Interviewer: How does a binder grip a surface where charged lysines lie among aromatic and aliphatic side chains? That is the problem at this site on a RanBD1 domain-containing protein from Oomycota.

The target is: SDSPDDDCVFDAEKAKVFEFKKDEKRWADKGLHPLKVLVNKDSKKARILVRNEIGKIVLNSSLYKGMSIKAHETKGKKTGVIVSLQVDGAMTQYLLKVNAAKVDEFTKALEKAAASS

The starting nanobody is: EVQLQASGGGLVQAGGSLRLSCAASRSNVPIYAMGWYRQAPGKQRELVASIEDFDDTEYPDSVKGRFAISRDNAENTVYLQMNSLKPEDTAVYYCNTVAINGQEFWGQGTQVTVSS

This is the structural model for those sequences.
Amino acid sequence: SDSPDDDCVFDAEKAKVFEFKKDEKRWADKGLHPLKVLVNKDSKKARILVRNEIGKIVLNSSLYKGMSIKAHETKGKKTGVIVSLQVDGAMTQYLLKVNAAKVDEFTKALEKAAASS
Amino acid sequence: EVQLQASGGGLVQAGGSLRLSCAASRSNVPIYAMGWYRQAPGKQRELVASIEDFDDTEYPDSVKGRFAISRDNAENTVYLQMNSLKPEDTAVYYCNTVAINGQEFWGQGTQVTVSS
Repeated sequence: SDSPDDDCVFDAEKAKVFEFKKDEKRWADKGLHPLKVLVNKDSKKARILVRNEIGKIVLNSSLYKGMSIKAHETKGKKTGVIVSLQVDGAMTQYLLKVNAAKVDEFTKALEKAAASS
Repeated sequence: EVQLQASGGGLVQAGGSLRLSCAASRSNVPIYAMGWYRQAPGKQRELVASIEDFDDTEYPDSVKGRFAISRDNAENTVYLQMNSLKPEDTAVYYCNTVAINGQEFWGQGTQVTVSS
């Protein structure tokens, strides 16, 4: 595992990752990949980790206290969350879509992990 | 704005098959679902098939087992395979997309006519 010093507090086998491109006012599709929320066992700092099928980092960003975690709904169905994350020195919006059955668990894990950061 | 181009309609005899396709242009907003609806003269537009990001599909009982929706993730294209067609399947078939913000976009429609 690439996280021996971390507790995995949420795991989705498949998540669709979209990154908002502010200059183009569009959501860029970063693909369908496993997603984990990890909390360091010692520091309690938390992060979201997304790797593609060959292990390359798609998203690896720290959570922080006070971050906005907004459940996203389409036609009354929860489909994921919108978060702002620091990536390459800039705050960037991400839409992280997971199966509807996991959205509440995902939201709660993010809120708890962000509060401990 | 999403532009939708549907094709594959036509005249077919009862018991026959048709395959509809619908290509969606690139969207600035992620697409939540794609689907097919139909409208026969004097009737309301009704859902025929839909498909979501994680391959959840939905069909009304009237077509279940006879119609199959699928999509090509790389091309933003959705397909409707229609088998065992009946005269009551005669309608204009419309494809649509539903964006994550709930906005819907519709194609022009393609006529399917099933003769007895």

Designer: Every structure and outcome here is computed rather than measured. Numbering runs sequentially along each chain, without an antibody scheme. Mutated residues are the binder's, and the partners they touch are the target's.

Interviewer: The first step is Pro30→Asn and Ala33→Ser in CDR1, with Asn101→Phe in CDR3. Pro30 rests on target Phe18, Trp27 and Leu95, Ala33 has no steady partner, and Asn101 grazes His72. Does this help or harm?

Designer: It greatly helps predicted binding and becomes the reference, the design we build on and compare against. Asn30 keeps Phe18 and hydrogen-bonds to Trp27's backbone, which binder Asn28 releases. Ser33 stays unengaged, while Phe101 meets Trp27, His72 and Ile82. Burying that ring plausibly contributes, though no mutation is isolated.

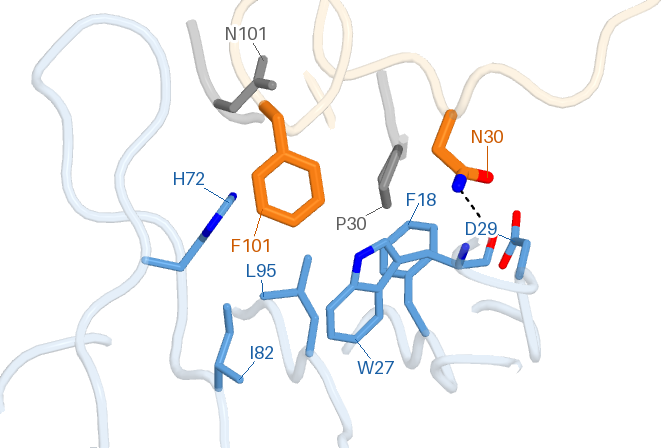
Pro30→Asn and Asn101→Phe near target Phe18, Trp27 and His72, with old side chains gray, new ones orange and target residues blue. Throughout, dashed lines are the polar contacts of just the one model drawn; the text goes by what most predictions agree on, which may be fewer bonds.

Interviewer: Do Phe54→Leu and Phe101→His improve affinity? Phe54, in CDR2, lies across target Lys14 to Lys16, Leu32 and Lys97 to Asn99; Phe101 covers the Trp27 patch.

Designer: No, predicted affinity drops sharply. Leu54 keeps Leu32 and Val98 and hydrogen-bonds to Lys14 through its backbone, but His101 only brushes Trp27 and His72. Histidine may be too polar there.

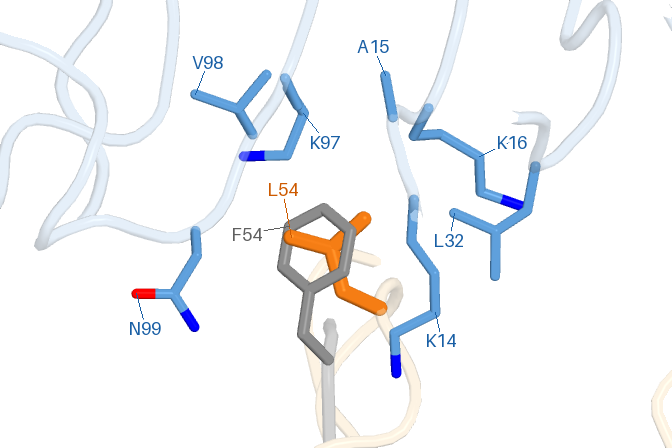
Phe54→Leu among target Lys14, Leu32 and Val98.

Interviewer: Suppose we swap in Tyr32→Trp, Asp53→Glu and Phe54→Leu. Tyr32 touches target Thr74 and Thr79, Asp53 salt-bridges Lys16 and Lys97, and Phe54 covers the Val98 patch. An upgrade?

Designer: No, a large predicted downgrade. Trp32 adds Lys77 and Lys97, Leu54 covers less, and Glu53 touches Lys97 without either bridge. The longer acid may misplace its charge.

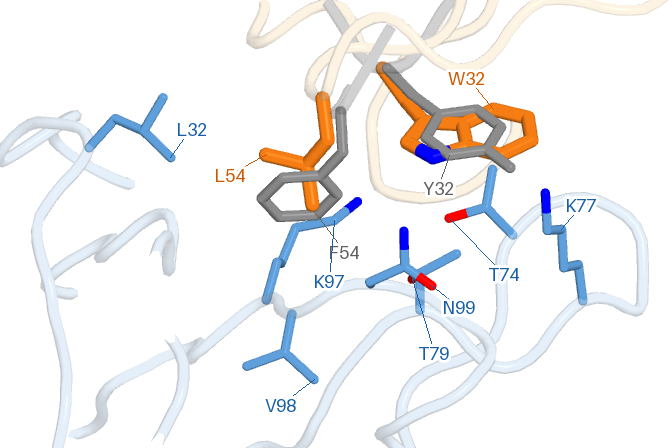
Phe54→Leu and Tyr32→Trp near target Thr74, Lys97 and Val98.

Interviewer: Do Val98→Ile, Ile100→Leu and Phe101→Asn tend to improve or spoil binding? Binder Val98 touches target Lys75, Ile100 meets Phe18 and backbone-bonds to His72 and Thr74, and Phe101 covers Trp27.

Designer: They are predicted to spoil it badly. Ile98 keeps Lys75, Leu100 gains Leu95 and Lys97 but loses the His72 bond, and Asn101 holds nothing steadily. Losing the ring probably matters.

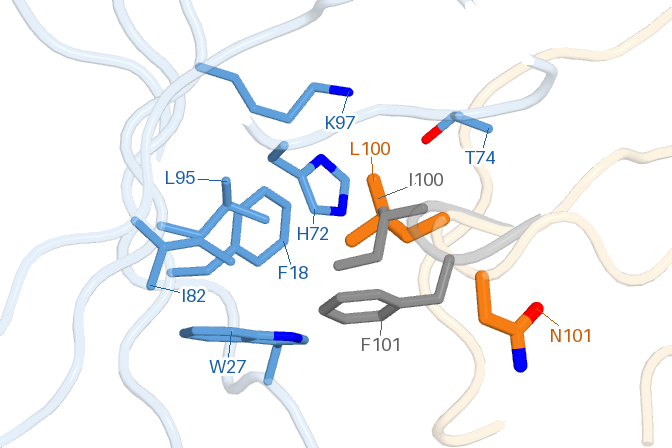
Ile100→Leu and Phe101→Asn near target Phe18, Trp27 and His72.

Interviewer: Tell me plainly whether Asn30→Met, Asp56→His and Ile100→Phe help or harm. Asn30 hydrogen-bonds to target Trp27, Asp56 to Asn99, and Ile100 touches Phe18.

Designer: They harm modelled binding greatly. Met30 and Phe100 find new packing, including Leu95, but the Trp27 and Asn99 bonds vanish. Extra nonpolar contact apparently cannot compensate.

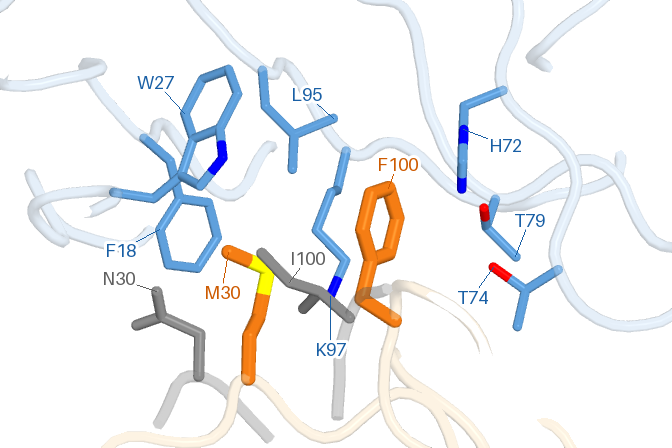
Ile100→Phe and Asn30→Met near target Phe18, Trp27 and Leu95.

Interviewer: Does affinity improve with Tyr32→Lys, Asp53→Asn and Phe101→His, which change the partners of target Thr74, Lys97 and Trp27, respectively?

Designer: No, computed affinity drops steeply. No reliable pose emerges, so contacts cannot explain why.

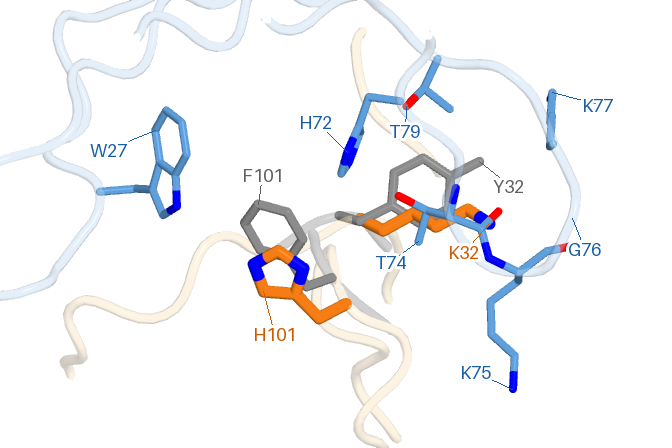
Phe101→His and Tyr32→Lys laid onto the earlier design's pose, near target Trp27, His72 and Thr74.

Interviewer: Glu52 and Glu104 salt-bridge target Lys77 and Lys75, respectively. Would Glu52→Gly with Glu104→Leu be an upgrade?

Designer: No, a major predicted downgrade, with the binder's placement uncertain. Removing acids may weaken attraction to these lysines.

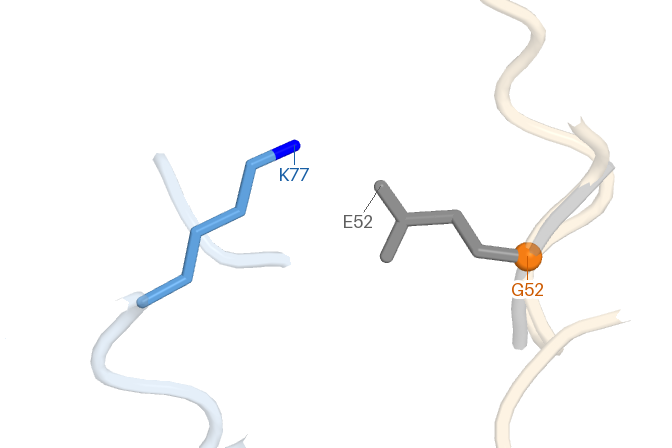
Glu52→Gly beside target Lys77.

Interviewer: Do Tyr32→His and Phe54→Leu improve or spoil binding? Tyr32 leans on target Thr74 and Thr79, and Phe54 spans the Val98 patch.

Designer: They improve predicted binding, giving a new reference. His32 keeps both threonines and hydrogen-bonds to Lys97, while Leu54 touches Leu32, Lys97 and Val98. Binder Asp55 gains a bridge to Lys14 as Asp53 loses Lys16. The new polar contacts may outweigh the lost packing, and leucine's earlier setbacks may reflect its companions.

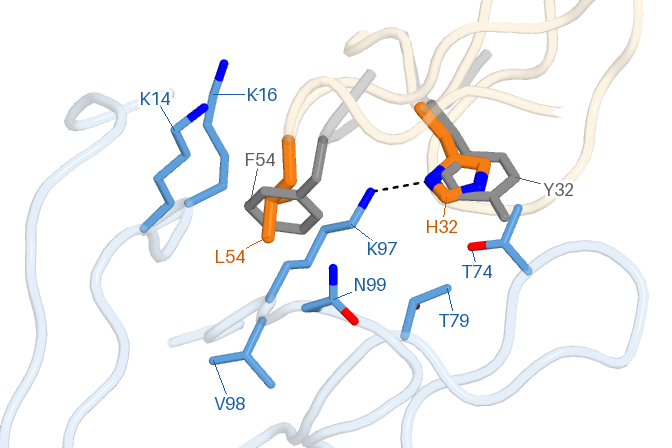
Phe54→Leu and Tyr32→His near target Thr74, Lys97 and Val98.

Interviewer: Do Asp53→Leu, Asp55→Trp and Asp56→Thr help or harm? These acids engage target Lys97, Lys14 and Asn99, respectively.

Designer: They do great harm to expected binding. Leu53 rests on Lys16, while Trp55 and Thr56 merely skim the surface. The lost salt bridges and hydrogen bond are the likely cost.

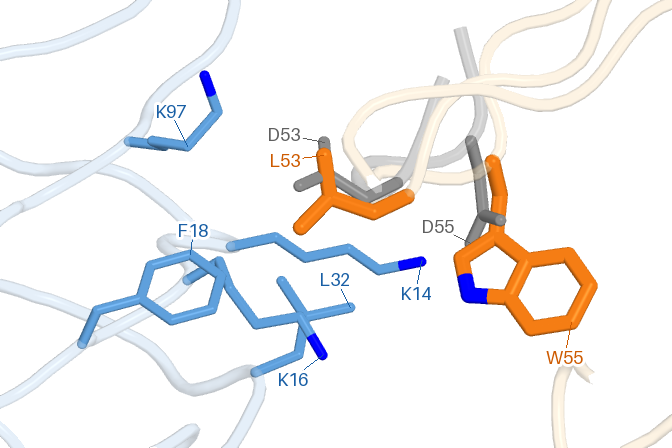
Asp53→Leu and Asp55→Trp near target Lys14, Lys16 and Lys97.

Interviewer: Do Glu52→Asn, Asp53→Pro and Leu54→Thr improve affinity? The acids pair with target Lys77 and Lys97, and Leu54 sits against Leu32 and Val98.

Designer: No, predicted affinity falls far, without a dependable pose. Lost charge or a loop constrained by proline could be responsible.

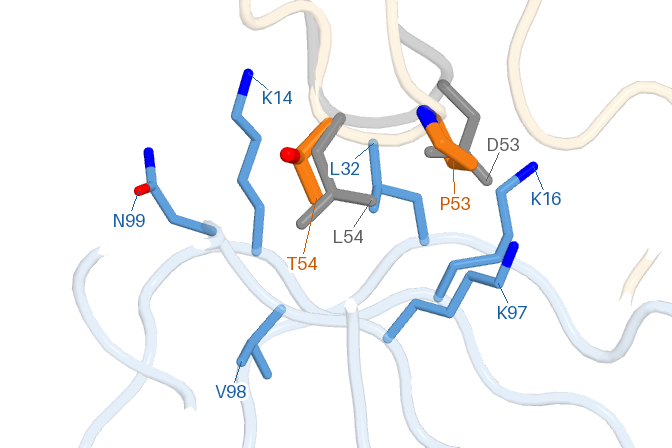
Leu54→Thr and Asp53→Pro near target Leu32, Lys97 and Val98.

Interviewer: Suppose Asn30→Leu, Asp53→Tyr and Leu54→His replace the partners of target Trp27, Lys97 and Val98. An upgrade?

Designer: No, a large computed downgrade. The pose is too uncertain to interpret, though tyrosine lacks the charge for Asp53's salt bridge.

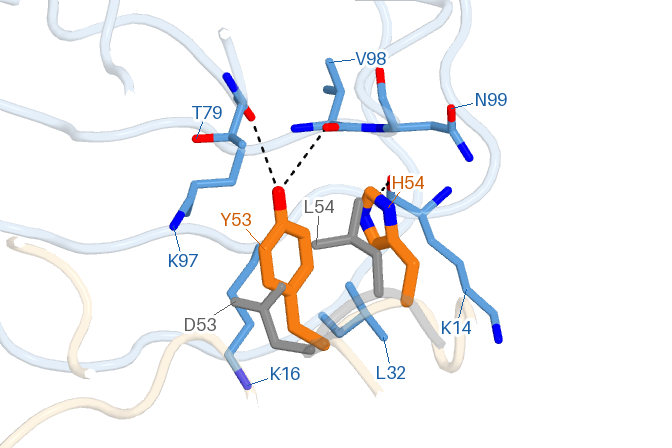
Leu54→His and Asp53→Tyr near target Lys16, Lys97 and Val98.

Interviewer: Do Glu52→Met, Asp53→Ala and Asp56→Gln improve or spoil binding? The originals engage target Lys77, Lys97 and Asn99.

Designer: They severely spoil predicted binding, leaving no trustworthy pose. Stripping negative charge from CDR2 is again a plausible cause.

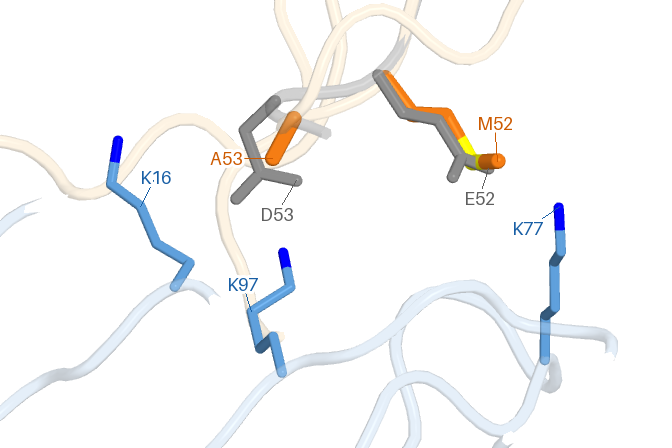
Asp53→Ala and Glu52→Met laid onto the earlier design's pose, near target Lys16, Lys77 and Lys97.

Interviewer: Asn30 and Asp56 hydrogen-bond to target Trp27 and Asn99, while Gly102 grazes Thr74 and Lys75. Do Asn30→Phe, Asp56→Asn and Gly102→Thr help or harm?

Designer: They harm modelled binding greatly. With the binder's position unsettled, the cause remains open.

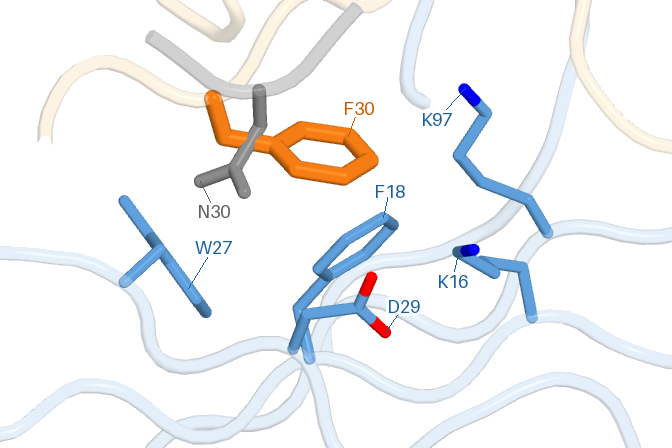
Asn30→Phe near target Phe18 and Trp27.

Interviewer: Do Glu52→Asp, Val98→Thr and Glu104→Asp improve affinity? Glu52 bridges to target Lys77, while binder Val98 and Glu104 meet Lys75.

Designer: Yes, predicted affinity improves, and this becomes the reference. Thr98 and Asp104 keep Lys75, but Asp52 loses Lys77. Binder Asp53 and Leu54 settle against Lys16, and Leu54's backbone bonds to Lys14 as Asp55's bridge disappears. These trades don't clearly explain the gain.

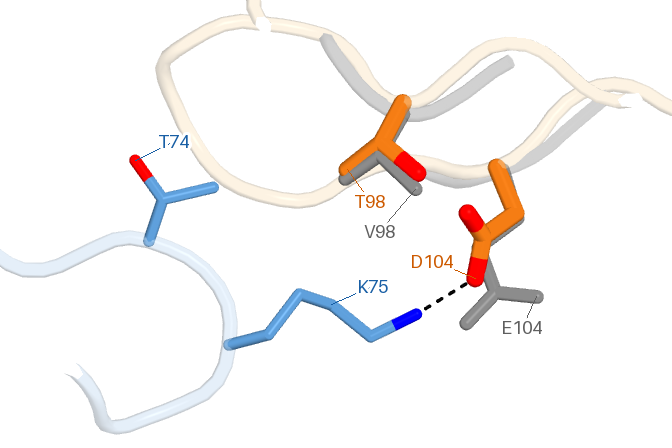
Val98→Thr and Glu104→Asp beside target Thr74 and Lys75.

Interviewer: Would Asn30→Ile, Asp53→Tyr and Leu54→Ser be an upgrade? Asn30 bonds to target Trp27, Asp53 bridges to Lys97, and Leu54 now touches Ala15, Lys16 and Val98.

Designer: No, a steep predicted downgrade, with no convincing pose. Polar bonds and nonpolar packing may both suffer.

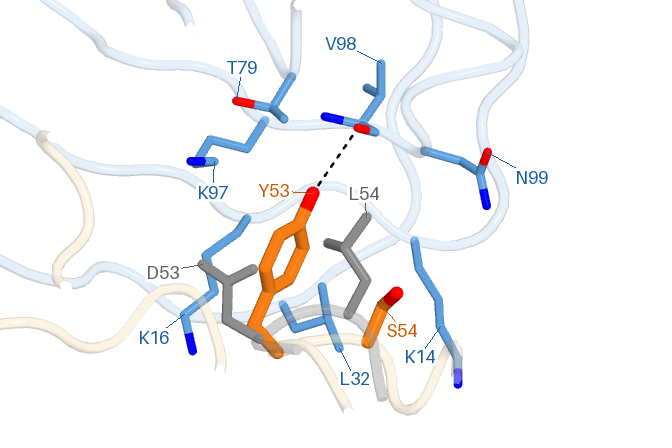
Asp53→Tyr and Leu54→Ser near target Lys16, Lys97 and Val98.

Interviewer: Do Asp53→Ile, Asp55→Tyr and Asp104→His improve or spoil binding? Asp53 and Asp104 pair with target Lys97 and Lys75; Asp55 brushes Leu32.

Designer: They badly spoil computed binding. Ile53 lies against Lys16, Phe18 and Lys97, Tyr55 meets Leu32, and His104 disengages. Added packing seems a poor substitute for the salt bridges.

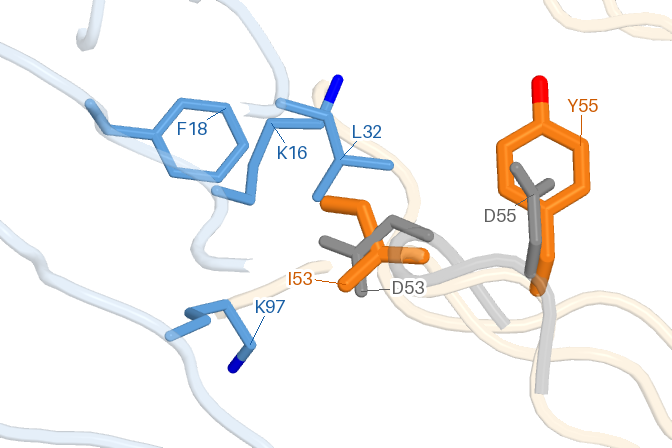
Asp53→Ile and Asp55→Tyr near target Lys16, Leu32 and Lys97.

Interviewer: Do His32→Ser and Ile100→Val help or harm? His32 touches target Thr74 and bonds to Lys97; Ile100 engages Phe18, His72 and Thr74.

Designer: They harm predicted binding, though less severely. Val100 retains those contacts and binder Phe101 gains Leu95, while Ser32 keeps Lys97 but loses Thr74. Smaller side chains may fill the interface less well.

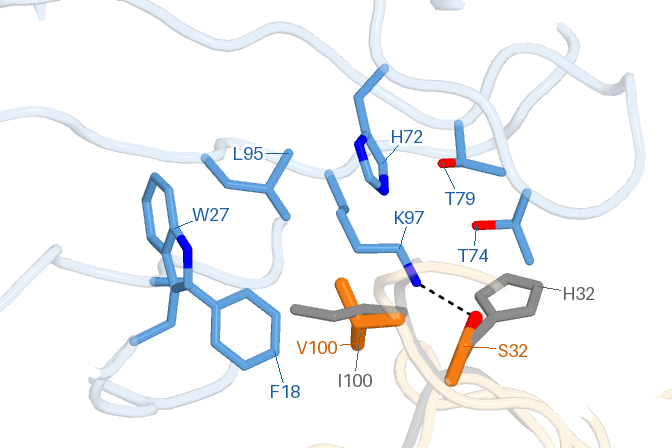
Ile100→Val and His32→Ser near target Phe18, Thr74 and Lys97.

Interviewer: Do Asp53→Gln, Asp55→Ile and Ile100→Leu improve affinity? Asp53 bridges to target Lys97, Asp55 skims Leu32, and Ile100 rests on Phe18.

Designer: No, expected affinity drops sharply. Leu100 adds Leu95 and Lys97, Ile55 stays peripheral, and Gln53 keeps only Lys16. The missing salt bridge is a likely contributor.

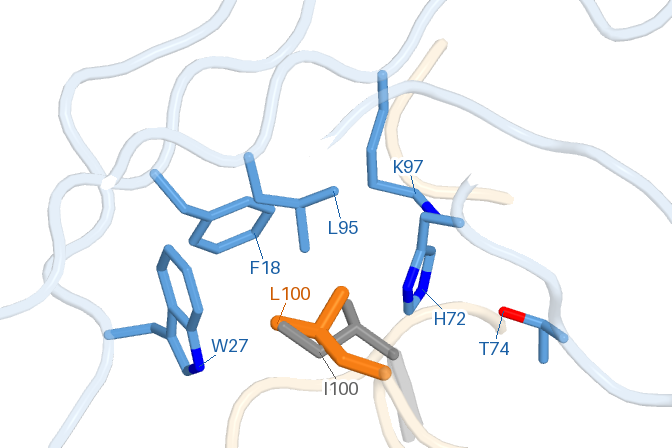
Ile100→Leu near target Phe18, Leu95 and Lys97.

Interviewer: Which design comes out best overall?

Designer: The one carrying Pro30→Asn, Tyr32→His, Ala33→Ser, Glu52→Asp, Phe54→Leu, Val98→Thr, Asn101→Phe and Glu104→Asp. It is predicted to bind far better than the start, with a confidently modelled interface.

Its sequence is: EVQLQASGGGLVQAGGSLRLSCAASRSNVNIHSMGWYRQAPGKQRELVASIDDLDDTEYPDSVKGRFAISRDNAENTVYLQMNSLKPEDTAVYYCNTTAIFGQDFWGQGTQVTVSS

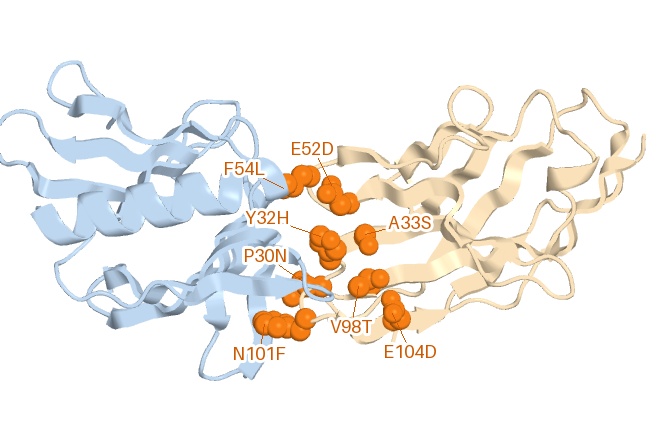
The final complex, with the target pale blue, the binder pale orange and side chains that differ from the start as orange spheres.

Interviewer: What does this target want from a binder?

Designer: The predictions favor acids facing its lysines: binder Asp53 at Lys97, Asp104 at Lys75, and Asp56 at Lys14, also bonding to Asn99. They favor hydrophobic packing from binder Phe101 on Trp27 and His72, Leu54 on Ala15 and Val98, and Ile100 on Phe18, with its backbone bonded to His72 and Thr74. In CDR1, they favor side chains that both pack and hydrogen-bond: Asn30 at Phe18 and Trp27, and His32 at Thr74 and Lys97.

They argue against replacing Asp53, trading acids for hydrophobic bulk, or putting large nonpolar residues at binder position 30 or polar ones at 101. Because the mutations come in groups, each preference remains an inference.